Sequence changes in a minibinder designed against SecB

The target is the preprotein translocase subunit SecB from a Synergistaceae bacterium.

Target sequence: MTKRIVAGNLPLKICSRFFEKTCVSIIPPAGDIGEENGVFLPESFNVAFHIGKVKDMPKCWDCSVSIQSLPRGDNKPLTLEYEVVAGGRFMNEDPAEETDDIILRIQVTASSVLIGMIREHIAAVTSGSPIGTHYIPPIQIAIKDEPKSKEKNAKDSKPKSIRKSTVKNTK

Starting binder sequence: GLSFEVKLDPDNPEFMWHFFYLHYGGIEIEVDVRYDEEGKPKAKFEVEGKNVSEEFVEKVVEEVKEKFKDLVDEIETEIELEEN

In silico complex, binder last:
Amino acid sequence: MTKRIVAGNLPLKICSRFFEKTCVSIIPPAGDIGEENGVFLPESFNVAFHIGKVKDMPKCWDCSVSIQSLPRGDNKPLTLEYEVVAGGRFMNEDPAEETDDIILRIQVTASSVLIGMIREHIAAVTSGSPIGTHYIPPIQIAIKDEPKSKEKNAKDSKPKSIRKSTVKNTK
Amino acid sequence: GLSFEVKLDPDNPEFMWHFFYLHYGGIEIEVDVRYDEEGKPKAKFEVEGKNVSEEFVEKVVEEVKEKFKDLVDEIETEIELEEN
């Protein structure tokens, strides 16, 4: 089976885009050039995003994305720390009823737009810094379901250990 | 331990979708938070660990769960460990 990339048009209008929070901290490296300077960049980050329906505006959605650097596993203090939140309002111009699948596609598309904004924003803010321009890596957003295909021929994959658990919080 | 902040918007229960992704120490954790028909937030943790001990995965997963436990009504966890 051959997989291909196709381009499609989602009729999602960008009504507004903006940054809700920009926190970038850059601590210049200590020491002389040519010595171990203690430049410690983020090795990981978290991404959080949200979508909500706009009250009294049919087919209109507010979305936000937050991207935050995380502490290093080696406990070295970060030379670069960031937390950036971008938001936007999007309107779905497709007249069809918005099923759950369509809403997920809206979220993926809108979040991808906001992630791109954050990436370029961090690059711009850091471009004049002592550590140089920093780009967060591409963030791949995909719609996940329960495993749809019964596992394909397992001979093409390494052995795995899978555990499932559910914990309910008392209310 | 891990130090980060998780925020949810409980005032918009209809179609509130929240995705959290952590990549730390050979562990990847994806958390998808959705509100059910009663407006109750539920989290699904999908965890992958590659070439890491089960004990380390459990420690990291529990630290992340502590950030969510007061924000959601239910946590469903799936952990997949892979070794070479």
């Amino acid at each position: 089976m051959t997989k291909r990339i196709v381009a499609g048009n989602l009729p999602l209008k960008i009504c507004s885009r903006f940054f809700e929070k920009t926190c970038v901290s850059i601590i210049p490296p200590a020491g002389d050039i040519g010595e171990e300077n203690g430049v410690f960049l983020p090795e990981s980050f978290n991404v959080a995003f949200h979508i909500g329906k706009v009250k009294d505006m049919p087919k209109c959605w507010d979305c936000s994305v937050s991207i935050q650097s995380l502490p290093r596993g080696d406990n070295k203090p970060l030379t670069l720390e960031y937390e950036v939140v971008a938001g936007g309002r999007f309107m779905n111009e497709d007249p069809a009823e918005e099923t759950d699948d369509i809403i997920l596609r809206i979220q993926v598309t809108a979040s991808s737009v906001l992630i791109g904004m954050i990436r370029e924003h961090i690059a711009a803010v850091t471009s004049g810094s002592p550590i140089g321009t920093h780009y967060i890596p591409p963030i791949q957003i995909a719609i996940k379901d329960e495993p749809k295909s019964k596992e394909k021929n397992a001979k093409d994959s390494k052995p795995k250990s899978i555990r499932k658990s559910t914990v309910k919080n008392t209310k | 331990g891990l130090s980060f902040e998780v925020k949810l918007d409980p005032d918009n229960p209809e179609f509130m979708w929240h995705f959290f992704y952590l990549h730390y120490g050979g562990i990847e954790i994806e958390v998808d938070v959705r509100y059910d028909e009663e407006g109750k937030p539920k989290a699904k943790f999908e965890v992958e660990g590659k070439n890491v001990s089960e004990e380390f995965v459990e420690k990291v997963v529990e630290e992340v769960k502590e950030k969510f436990k007061d924000l959601v009504d239910e946590i469903e966890t799936e952990i997949e460990l892979e070794e070479n």

All structures and effects on binding described here are computed predictions, not laboratory measurements.

The first variant, F4Y/E5D/E46L, is predicted to bind worse than the starting design. In that design, binder F4 grazes target N46 and Q68, E5 has no lasting contact, and E46 forms a salt bridge with target K144. Leucine cannot keep this charge pair, which may matter, but the variant has no reliable pose to confirm it.

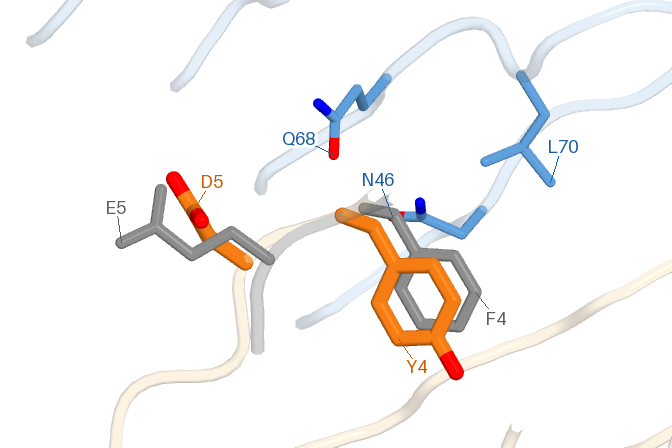
F4Y/E5D overlaid on the earlier pose near target N46, Q68 and L70, with old side chains gray, new ones orange and target residues blue. Dashes in these pictures mark polar contacts in a single prediction; only those that persist from model to model count as bonds in the text.

F4H/E78K/L81I is expected to hurt binding, and its placement is uncertain. Binder E78 lay against target K164, where a lysine could be repelled, while L81 shared backbone hydrogen bonding with target S161. Isoleucine retains those backbone groups, so that contact suggests no obvious penalty.

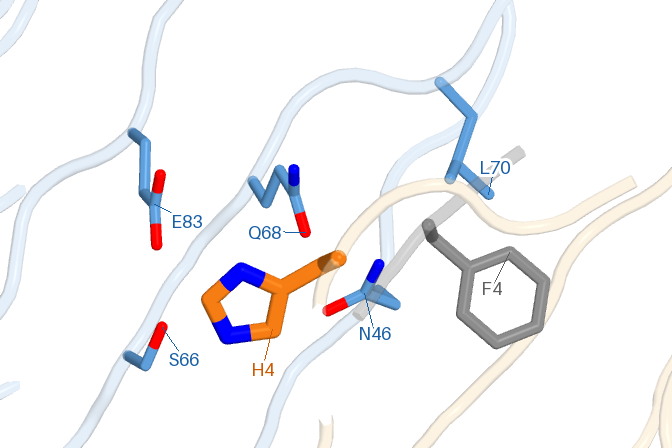
F4H overlaid on the earlier pose near target N46, Q68 and L70.

With L22E/E46K/T77E, predicted binding is diminished. Binder L22 rested on target L70, and T77 paired with the backbone of target S165. The changes put a charge at a hydrophobic contact and a lysine where E46 attracted target K144. Either could explain why no convincing complex forms.

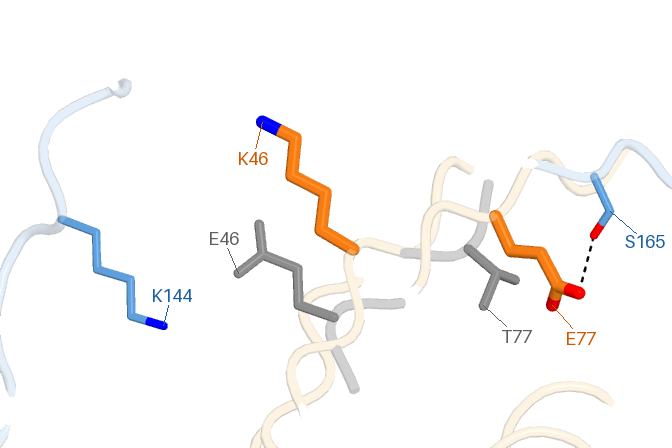
T77E and E46K with target K144 and S165.

Y24I/K69A/V72I is predicted to bind worse, so the starting design remains the running best. Binder Y24 only brushed target S44 and P71, and K69 and V72 made backbone hydrogen bonds to target N169. These contacts do not explain why the model cannot place the variant.

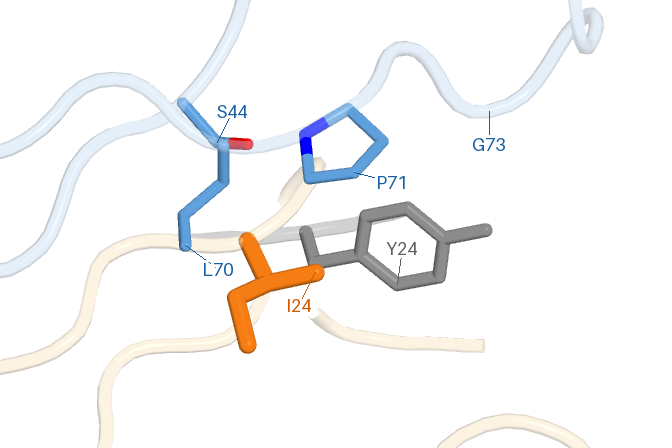
Y24I near target S44, L70 and P71.

H18Y/Y21F/E82I is expected to help, and it becomes the running best. Where binder H18 made only glancing contact, the larger Y18 ring lies against target A48 and H50. Binder F21 keeps its backbone pairing with target V47 and adds packing against F45, plausibly favored by the loss of the polar hydroxyl. I82 makes no lasting contact. The pose shifts, and binder E80 loses its salt bridge to target K160. Added aromatic packing may outweigh that loss, although no change is tested alone.

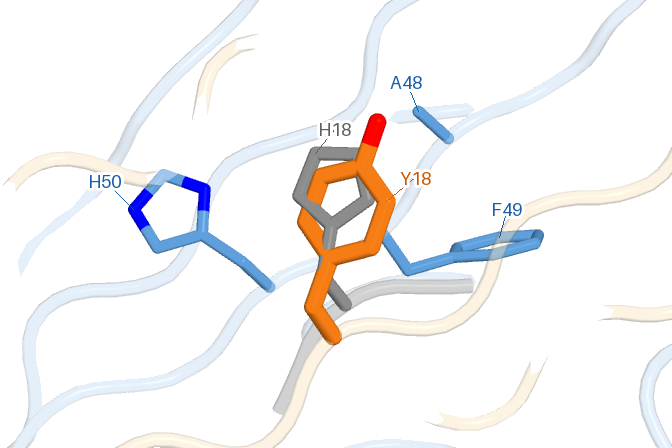
H18Y with target A48, F49 and H50.

For E14D/M16F/F20Y, the prediction is much worse binding, without a dependable pose. Binder E14 hardly reached target K53, whereas M16 packed against target H50 and F20 against target N46. A rigid ring replacing flexible methionine, or an added hydroxyl at position 20, might disturb the fit of this binder strand.

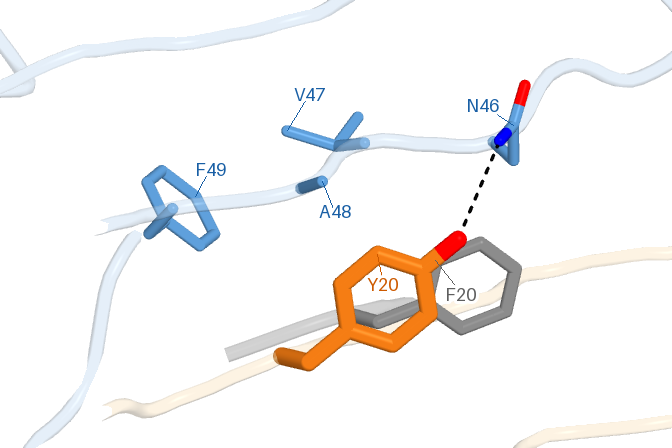
F20Y beside target N46, V47, A48 and F49.

M16F/W17Y/L22N is predicted to diminish binding sharply, and the complex is unresolved. Binder W17 paired with the backbone of target I51 and packed among I51, D100, I103 and L104. Tyrosine offers less surface there, and the other changes alter the contacts with target H50 and L70. M16F is shared with the preceding variant, but the cause cannot be isolated.

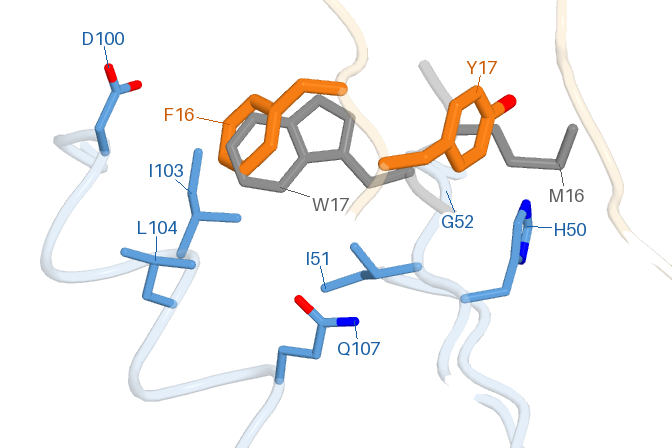
W17Y and M16F near target H50, I51, I103 and L104.

E14D/W17Y/F20Y is expected to hurt greatly, again leaving the binder's position in doubt. It keeps binder M16 but alters the rings that met target I51 and N46. Each of its changes occurs in one of the previous two variants, so no single change accounts for all three results.

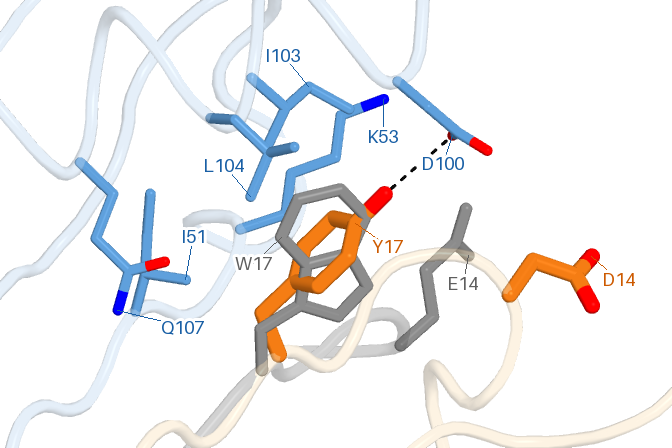
W17Y and E14D near target I51, K53, I103 and L104.

E58K/D73M/E80S leaves predicted binding about the same, and the running best is retained. Binder K58 gives up the salt bridge with target R163, M73 moves its backbone pairing from target N169 to K171, and S80 meets target K164. As the pose shifts, binder E14 and M16 gain backbone pairing with target K53 and I51, while F15 leaves W61 and I103 for H50. The lost bridge therefore seems dispensable or offset by other contacts.

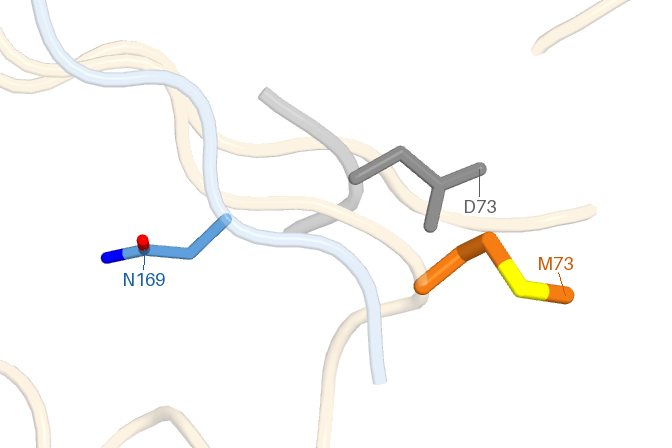
D73M beside target N169.

M16S/L22E/E54Q is predicted to bind far worse and yields no credible arrangement. Serine offers little of the surface that binder M16 presented to target H50, glutamate is a poor partner for target L70, and Q54 lacks the charge that paired with target R163. Any of these could contribute.

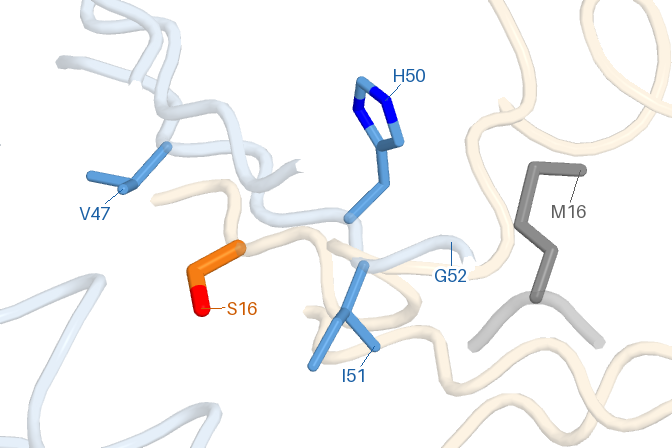
M16S overlaid on the earlier pose near target H50, I51 and G52.

W17Y/L22N/G26S is predicted to boost binding greatly, and it becomes the running best. The binder's first strand slides by two residues along the target strand. Binder Y17 now pairs with the backbone of target F49 instead of I51, packs against F49 and Q107, and hydrogen-bonds to Q107. Binder F15 takes over I51, F19 moves to V47, and F21 pairs with F45. Binder N22 leaves target L70 and only skims E43 and S44, while S26 makes no steady contact. At the binder's N-terminus, G1 and S3 gain hydrogen bonds to target Q68, and S3 another to E83.

The new alignment may suit tyrosine, which combines a ring with a hydrogen-bonding group. Yet W17Y appeared in two variants predicted to bind far worse, one also containing L22N. The benefit evidently depends on context, perhaps on retaining binder M16 and F20, on adding S26, or both.

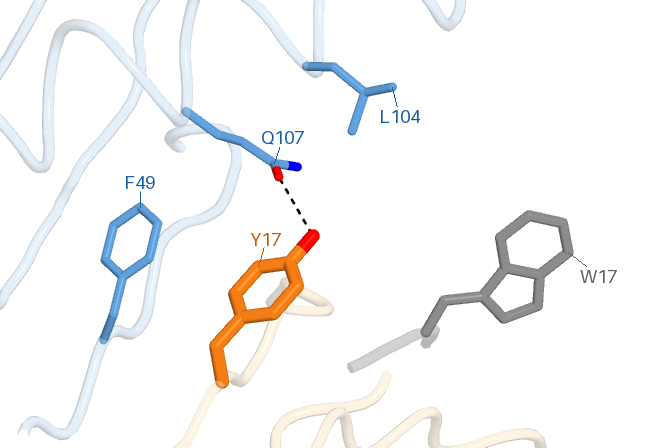
W17Y, with the old binder overlaid on the new pose, near target F49, L104 and Q107.

F21W/E80D/E83L is expected to hurt binding severely. Binder F21 fitted against target F45, V47 and I139, where tryptophan may be too bulky. Binder E80 lay against target P159, and leucine at binder position 83 cannot keep the salt bridge to target K160. With no trustworthy pose, these effects cannot be separated.

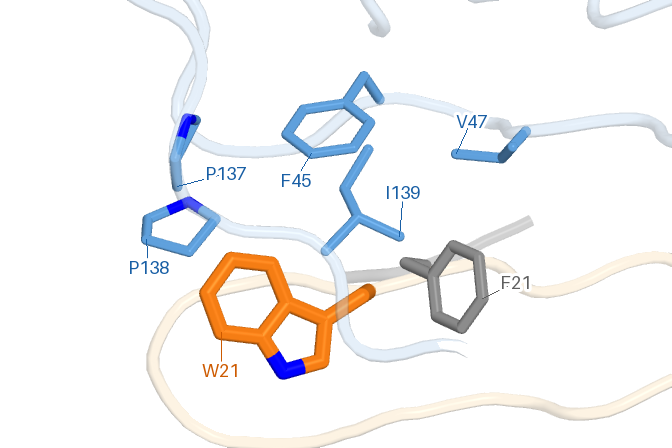
F21W among target F45, V47 and I139.

S3A/F4W/E28W is predicted to bind much worse. Binder A3 loses the hydrogen bonds that serine made to target Q68 and E83, and W28 exchanges a salt bridge with target K144 for packing on F49. Binder W4 spreads over target A48, F49, H50 and S66, but the pose shifts and binder F15 loses its backbone pairing with target I51. The extra aromatic surface apparently cannot replace these polar contacts.

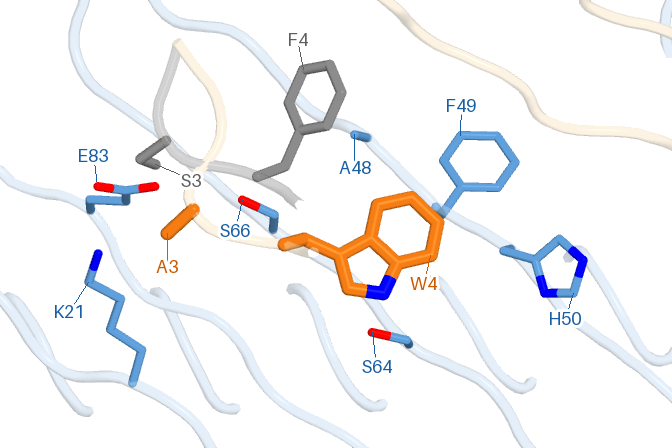
F4W and S3A near target A48, F49, H50, S66 and E83.

E14Q/E58N/E80D brings a large predicted drop in binding. Binder Q14 leaves target I51 to hydrogen-bond with H50 and lie against G52. Binder N58 keeps only a hydrogen bond to target R163, and the shorter D80 loses its packing on target P159. Binder S3 also releases target Q68, as in the preceding variant. Because the R163 bridge was lost earlier with no net effect, it is a doubtful sole explanation.

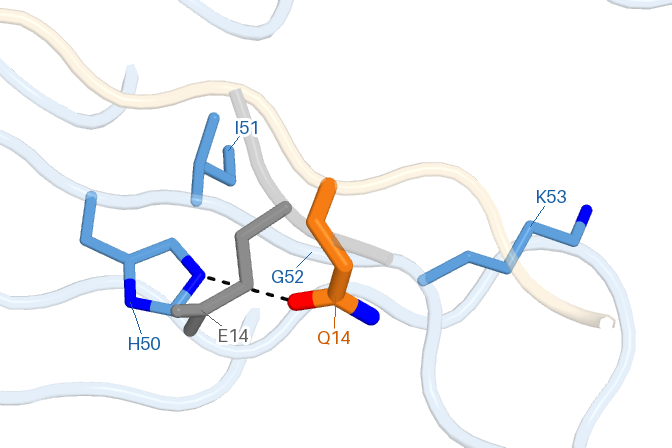
E14Q beside target H50, I51, G52 and K53.

Y18S/F19L/V72A is predicted to diminish binding substantially, with no well-defined complex. Binder Y18 covered target A48 and H50 and hydrogen-bonded to H50, while F19 packed against target V47 and I141. Removing both rings probably weakens the middle of the paired strand. Alanine could still make the backbone bond from binder position 72 to target N169.

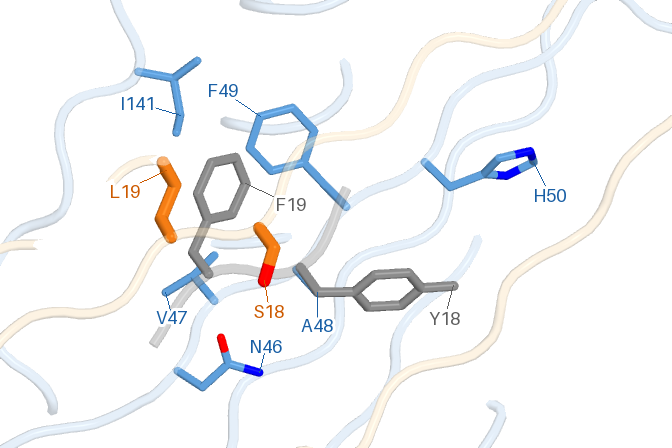
F19L and Y18S near target V47, A48, H50 and I141.

The best design overall carries W17Y/H18Y/Y21F/L22N/G26S/E82I. It is predicted to bind far better than the starting design, and its interface is modelled with confidence.

Final binder sequence: GLSFEVKLDPDNPEFMYYFFFNHYGSIEIEVDVRYDEEGKPKAKFEVEGKNVSEEFVEKVVEEVKEKFKDLVDEIETEIELIEN

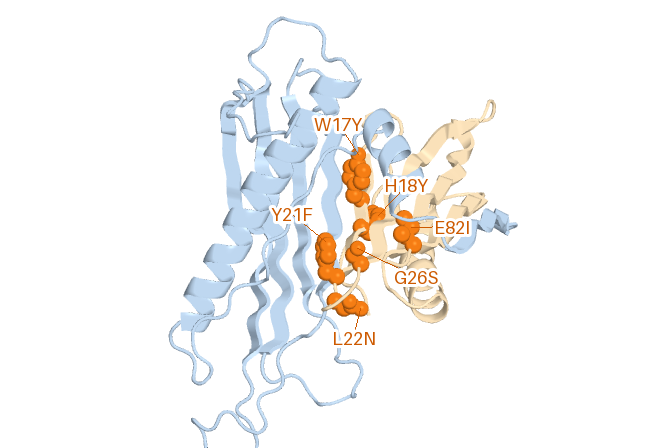
The final complex, with the target pale blue, the binder pale orange and side chains that differ from the start as orange spheres.

The predictions favor a binder that pairs backbones with two stretches of this target. Binder positions 15 to 21 run along target F45 to I51, and positions 73 to 81 along target K160 to N169. The first stretch favors aromatic side chains: phenylalanine at binder position 15 for target I51, W61 and I103, at 19 for V47 and I141, and at 21 for F45 and I139. Tyrosines at binder positions 17 and 18 add hydrogen bonds to target Q107 and H50, with binder M16 and F20 packing alongside. Around this core, the predictions favor serine at binder position 3 for target Q68 and E83, and acidic residues facing target K144, K160 and, less certainly, R163.

On evidence from combined changes only, the predictions disfavor shrinking the rings at binder positions 18 and 19, placing tryptophan at 4, 21 or 28, replacing M16 or F20, and introducing glutamate at 22 or aspartate at 80.